Substitutions in a minibinder against a bacterial DNA-binding protein

Target sequence: MNKLRVVIDTNILVSSILIQSSLPDIAFKAARKNGIILLSDVTSQELQEVLTRSKFDQYISLDIRYQFLTKIKLESEQIFISELIKECRDPKDNKFLEVAVNGNATYIITGDKDLLELHPFRGISILTPRQFLELIGEAQP

Starting minibinder, 68 residues: QDISKSAKNFLNIFKKFIEDYLKNGIPEEDFEFFLELFKQDWNDLDEKEKKEFKKLMKEMKKKIEEKQ

A model of the two together, with the target as the first chain:
């Protein structure tokens, strides 16, 4: 049985910890259940930078956010980026394509229209959380 | 077609966030950032659910303005 190799957009991961039982949270948990999440140094650093912003203090304690960061880094596969990708209209989104290509991802989960428009990219499916859940048969009733 | 507990939970959390914004103010940059985080669940609501939520938001905004 082949495990899924999944790249998840930073905002989807942030949504998953902020809003339990949301579509992002369900997709994140399904990706962890059925495969492995891929990170690079760049995407790991971005996730840490975003989640440690003080704007989240009134919603989720900093301690819980650090626990999440530690857990996702331990459970994810760290991908070394050798091939750079310049496909997105917004260059900041290329980092997700780079993780996916260099890490042989099967999926990228994102809400970003610029990324979604590239689907499929080199055999990689680029899907919203809902689309991912429907495709793998984990849709919430 | 019935929407799950997750859709109801999302609507409650989003409603609380909007109440905080209307009462306490949140910097415009932060408000837009938080709205983007909710976008996936919002886009998954059907048109009937979107209408009901918009109606509730209008009623909530009116109640806050009447107390001021």
């Amino acid at each position: 049985m082949n495990k899924l190799r999944v790249v998840i957009d930073t905002n989807i991961l942030v949504s998953s910890i902020l809003i339990q039982s949301s579509l992002p949270d369900i997709a994140f948990k399904a990706a962890r259940k059925n495969g492995i999440i891929l990170l690079s140094d760049v995407t790991s650093q971005e996730l840490q930078e975003v989640l440690t912003r003080s704007k989240f203090d009134q919603y989720i304690s900093l301690d819980i956010r650090y626990q999440f960061l530690t857990k996702i880094k331990l459970e994810s596969e760290q991908i070394f980026i050798s091939e750079l990708i310049k496909e997105c209209r917004d260059p900041k989104d290329n980092k997700f394509l780079e993780v996916a290509v260099n890490g042989n991802a099967t999926y990228i989960i994102t809400g970003d229209k610029d990324l979604l428009e590239l689907h499929p990219f080199r055999g990689i499916s680029i899907l919203t959380p809902r689309q991912f859940l429907e495709l793998i048969g984990e849709a919430q009733p | 077609q019935d929407i799950s507990k997750s859709a109801k939970n999302f609507l409650n959390i989003f409603k609380k966030f909007i109440e905080d914004y209307l009462k306490n103010g949140i910097p415009e940059e932060d408000f837009e950032f938080f709205l983007e985080l909710f976008k996936q669940d919002w886009n998954d609501l059907d048109e009937k659910e979107k209408k009901e939520f918009k109606k509730l938001m209008k009623e909530m905004k009116k109640k806050i303005e009447e107390k001021q």

The site on this bacterial DNA-binding protein was a mostly helical surface, with a hydrophobic patch (V14, L18, I19, F56 and Y59), a short loop from I19 to S22, and the positive charges of K55 and R130. The binder met it mainly through helix 2, while N9 and F17 reached over from helix 1. All structures and binding effects here were computed, and none was measured in an experiment.

L37R, in binder helix 2, was predicted to reduce affinity compared with the starting design. The leucine had rested against target N11, V14 and S15, with a hydrogen bond from its backbone to S15. The mutant could not be placed reliably, but a long, charged side chain probably suited this partly nonpolar spot poorly.

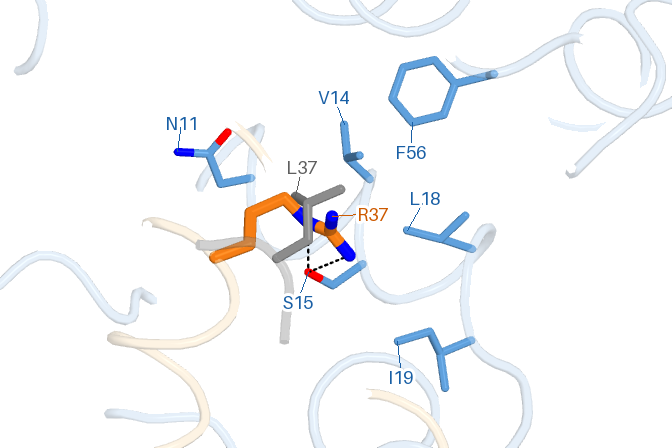
L37R near target N11, V14 and S15, with the old side chain gray, the new one orange and target residues blue. In every panel, a dashed line is a polar contact in that particular model; a bond that most other predictions lack is treated as absent in the text.

Predicted binding after F38L, also in helix 2, was worse than that of the starting design. The phenylalanine had lain against target I19. No trustworthy pose emerged for the mutant, so it was only an inference that leucine, though still hydrophobic, was too small to replace the ring.

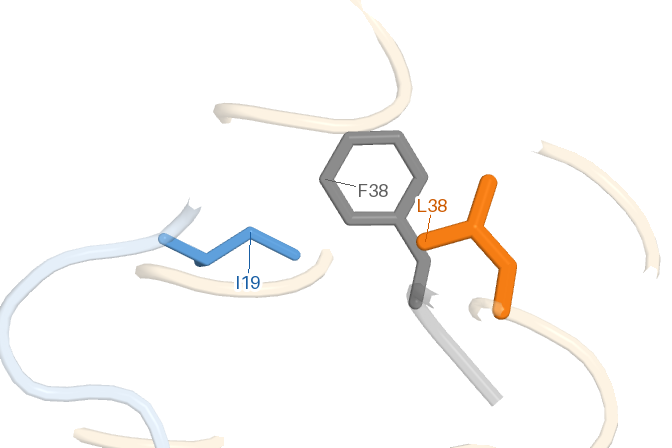
F38L beside target I19.

The L37H substitution compromised modelled affinity and left the binding geometry uncertain. Histidine is shorter than arginine and usually neutral, so length and charge alone seemed not to explain both losses. More likely, each put an unwelcome polar group where leucine had met target V14.

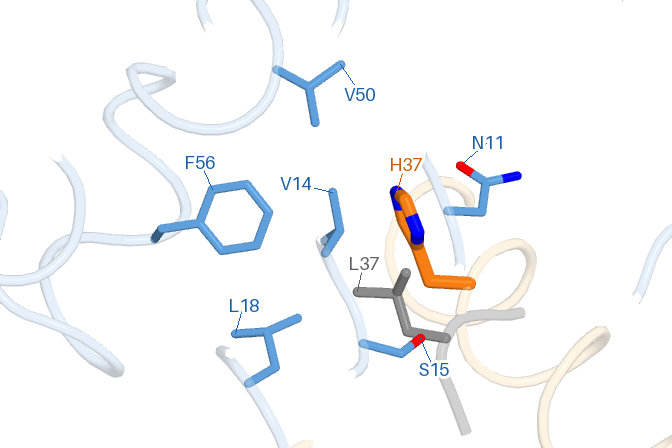
L37H among target N11, V14, S15, L18, V50 and F56.

The computed effect of D41E, in helix 2, was neutral, and the substitution was not kept. Aspartate had touched target S22 and L23 and hydrogen-bonded to the L23 backbone, whereas the longer glutamate lay against I19. The binder shifted: its I13 reached target L18 and its K16 reached Q58 and Y59, while its F17 left Y59, its F38 left I19 and its L37 lost the hydrogen bond to S15. These gains and losses apparently cancelled.

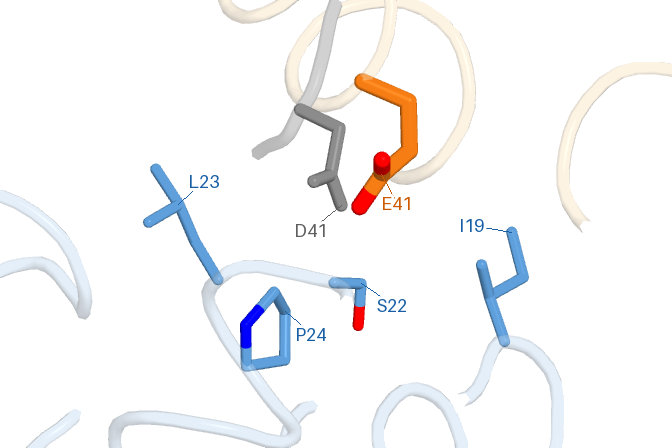
D41E with target I19, S22, L23 and P24.

Against the starting design, Q40Y in helix 2 came out worse in the prediction. Glutamine had fitted against target P24 and P129. A rigid, bulky ring may have been hard to accommodate by those prolines, although no dependable pose was available to show it.

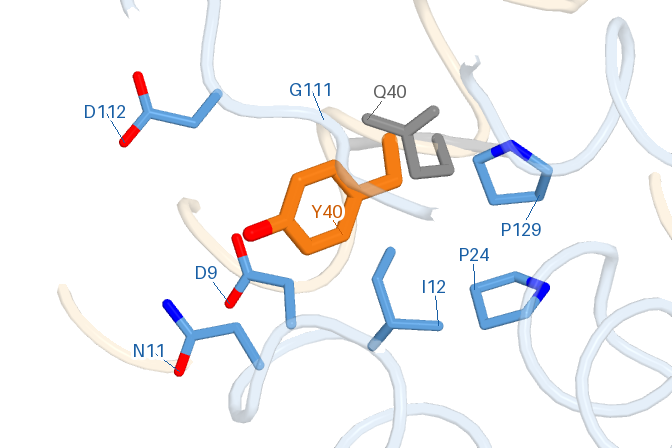
Q40Y near target N11, P24, G111 and P129.

All told, the D30G mutant was expected to bind far more weakly. The aspartate, in helix 2, had formed a salt bridge with target K55. The mutant's position on the target was unresolved, but glycine removes the charge and tends to destabilize helices, and either effect could have contributed.

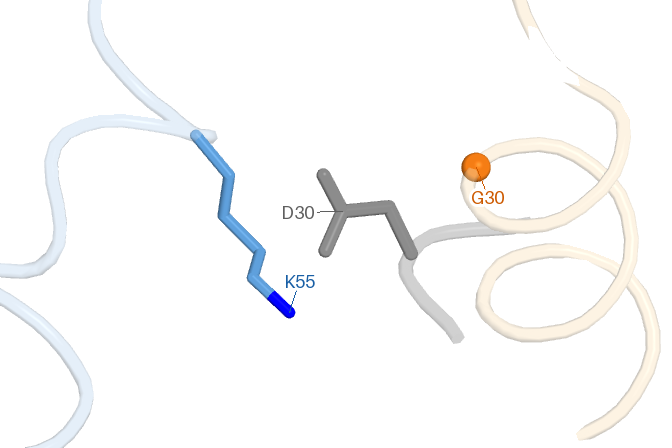
D30G beside target K55, with the mutant laid onto the earlier design's pose.

F38T was predicted to lower affinity relative to the starting design, and it gave no reliable pose. Threonine is small, partly polar and a poor helix former. Together with F38L, this suggested that the contact with target I19 benefited from a large hydrophobic side chain.

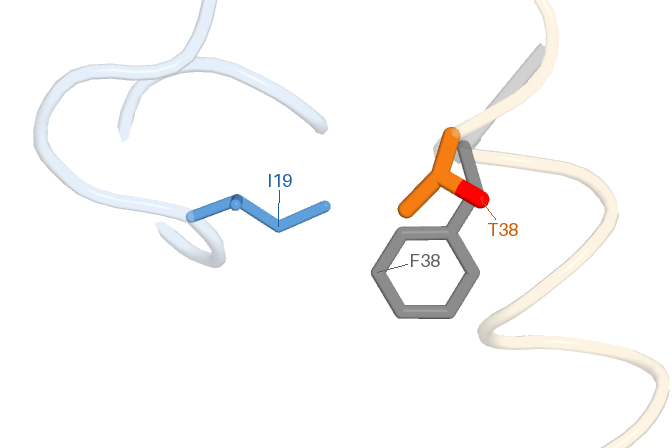
F38T next to target I19.

Modelled binding after I13F, in helix 1, was far better, and this mutant became the best design so far. Isoleucine had only grazed target I19, whereas phenylalanine settled against L18, I19 and Y59, probably burying more of the hydrophobic patch. The pose shifted as well. Binder S6 met target S22, binder Q40 moved from P24 and P129 to G111, and binder D41 gained a hydrogen bond to S15 as binder L37 lost its own.

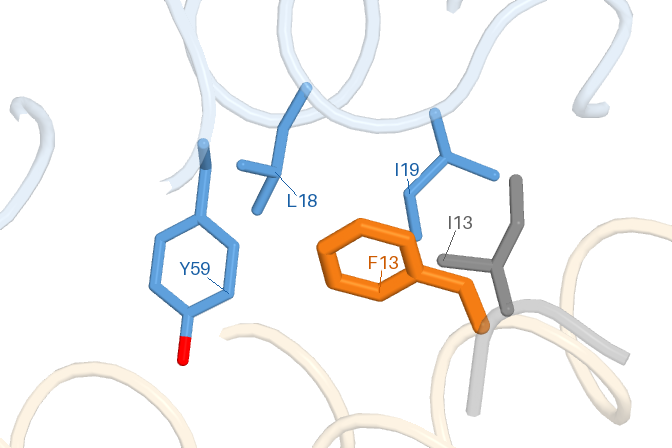
I13F with target L18, I19 and Y59.

Added to the I13F design, N43V in helix 2 left predicted affinity about the same and was not carried forward. Asparagine had made no lasting contact, and valine merely brushed target G111 and L116. Binder Q40 gained a hydrogen bond to the backbone of target G111, with no evident benefit.

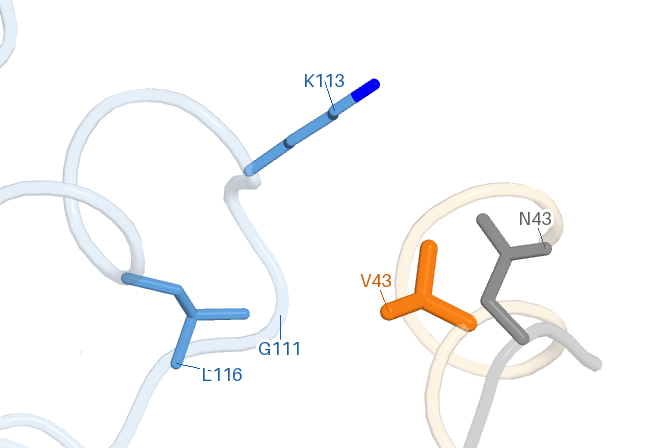
N43V near target G111, K113 and L116.

The effect of D46T, in a binder loop, was computed to be unfavorable for binding. Both side chains only skimmed target R130, and binder S6 even gained a hydrogen bond to the backbone of target S21, so the contacts did not explain the loss. A longer-range attraction between aspartate and arginine may have mattered.

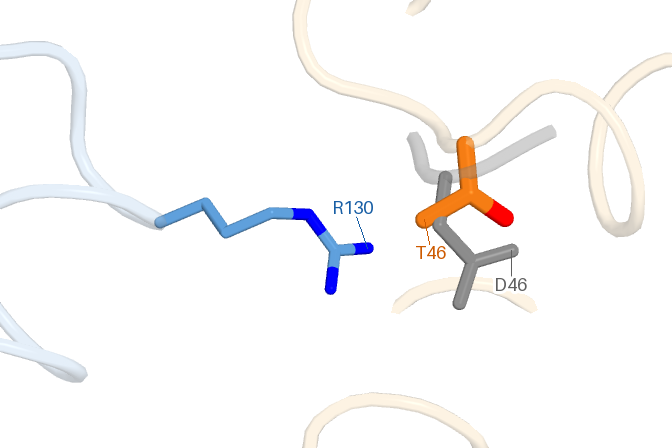
D46T beside target R130.

Compared with the best design so far, D44L in helix 2 was predicted to be far worse. In the I13F design, the aspartate had hydrogen-bonded to target T128 and to the backbone of R130. Leucine touched L23, P24, T128 and P129 and kept the bond from its own backbone to R130, but its side chain could form none. Binder L37 also slipped off target S15. The new nonpolar contact apparently could not replace a well-placed carboxylate.

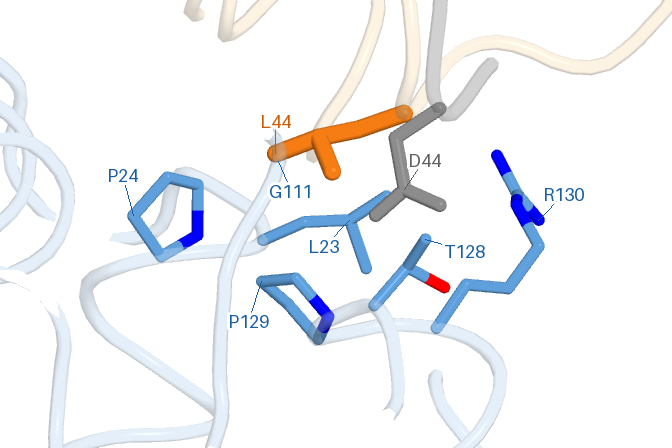
D44L among target L23, P24, T128, P129 and R130.

Overall, the F13Y mutant was expected to bind more weakly than the I13F design. Tyrosine stayed against target L18 and I19 but lost Y59, and binder N9 lost its hydrogen bond to the backbone of target Q20. The added hydroxyl, which is costly to bury without a partner, probably disturbed the seating of the ring.

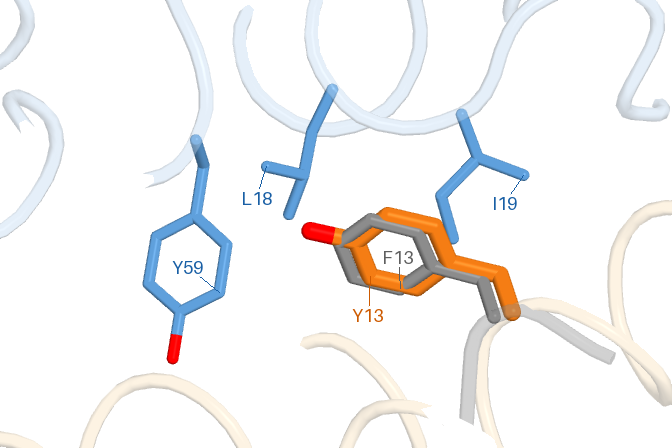
F13Y with target L18, I19 and Y59.

D2W, in the loop at the binder's N terminus, was predicted to reduce affinity. Aspartate had had no stable partner, while tryptophan spread over target L23, I26, A139, Q140 and P141 and hydrogen-bonded to the A139 backbone. Binder D44 gained target L23, but binder L37 and Q40 lost S15 and G111, respectively. Much of the new contact was with the target's C-terminal tail, which may have been too mobile to offer much.

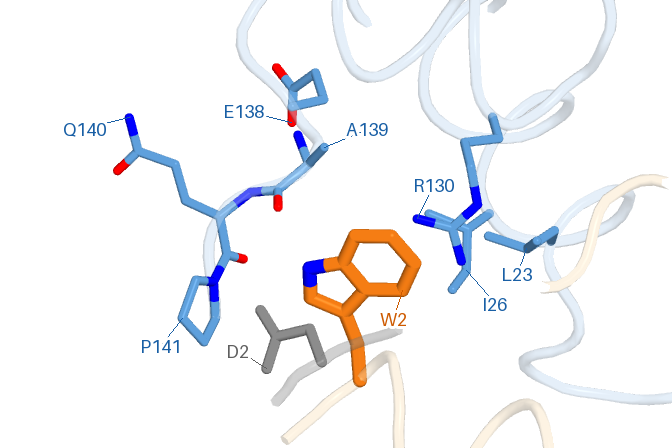
D2W near target L23, I26, A139, Q140 and P141.

Computed binding after I3M, in the same loop, was worse than that of the best design so far. Isoleucine had lightly touched target L23 and R130, methionine found no steady partner, and binder L37 lost contact with target S15. These small changes did not clearly account for the result.

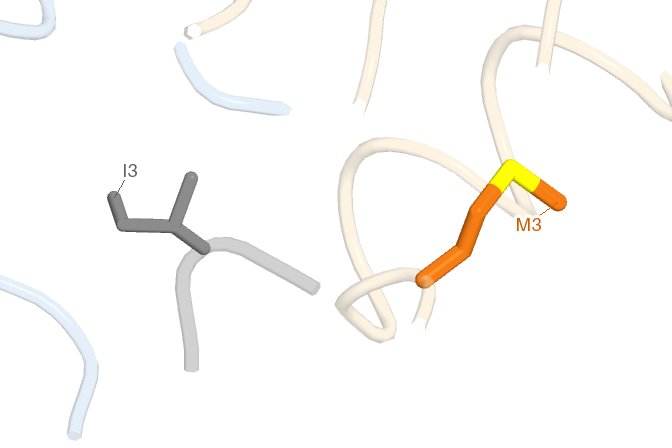
I3M, with the old binder laid onto the new pose and no target residue close enough to draw.

The D41M substitution boosted predicted affinity, making I13F+D41M the best design so far. Aspartate had hydrogen-bonded to target S15 and touched P24. Methionine gave up that bond, kept P24 and added I19, while binder L37 lost contact with target V14 and S15. Glutamate had also reached I19 without any gain, though in the starting design, so the benefit plausibly came from covering that residue with an uncharged, hydrophobic side chain.

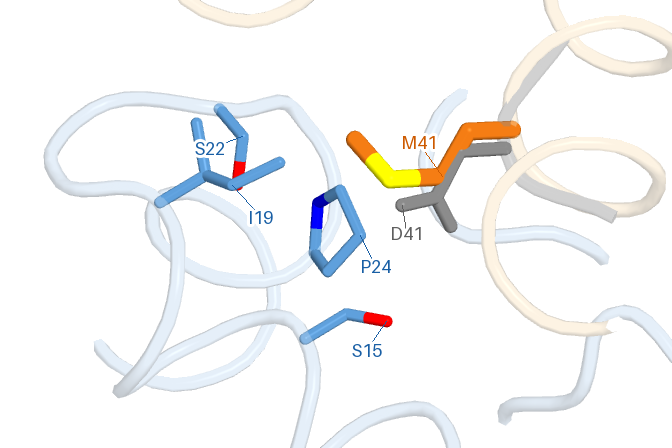
D41M with target S15, I19, S22 and P24.

On the I13F+D41M design, the modelled effect of D2E was neutral, and it was not kept. Neither acid made a sustained contact with the target, so a slightly longer side chain of the same charge presumably changed little.

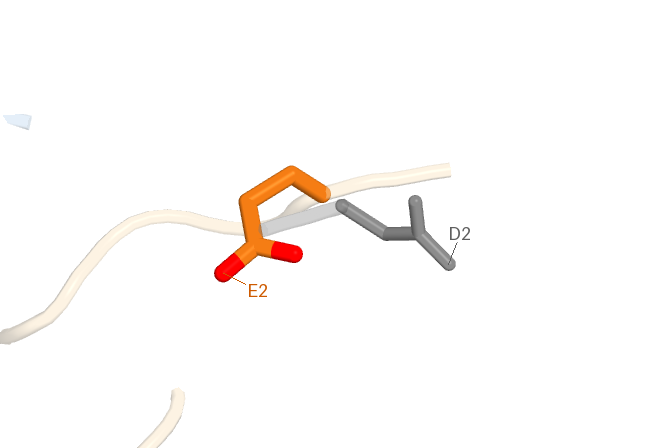
D2E, with no target residue near enough to be shown.

The best design overall was I13F+D41M, which had a confidently modelled interface and was predicted to bind far better than the start. Its sequence was: QDISKSAKNFLNFFKKFIEDYLKNGIPEEDFEFFLELFKQMWNDLDEKEKKEFKKLMKEMKKKIEEKQ

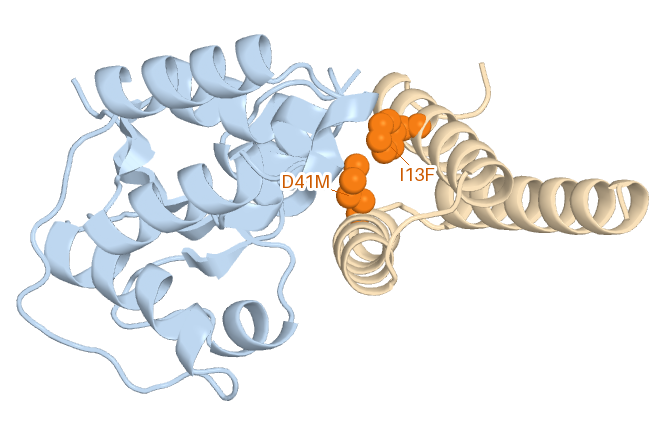
The whole final complex, with the target pale blue, the binder pale orange and the side chains changed by I13F+D41M as orange spheres.

The predictions favored a binder that covered the target's hydrophobic patch with large nonpolar side chains. Phenylalanine at binder position 13, against target L18, I19 and Y59, did better than isoleucine or tyrosine, and methionine at 41 suited target I19 and P24. In the starting design, position 37 preferred leucine to arginine or histidine, and position 38 preferred phenylalanine to leucine or threonine. Binder F33 and F34 lay against target K55 and F56, and binder N9 bonded to the backbone of target Q20, but these positions were never varied.

Around that core, the predictions favored acids facing the target's positive charges: binder D30 at K55, D44 at T128 and R130, and probably D46 nearby. Binder E49, though untested, also formed a salt bridge with R130 in the final model. The changes to avoid were above all the loss of aspartate at 30 or 44, followed by polar groups at 13 or 37, smaller side chains at 38, bulky rings at 2 or 40, and methionine at 3.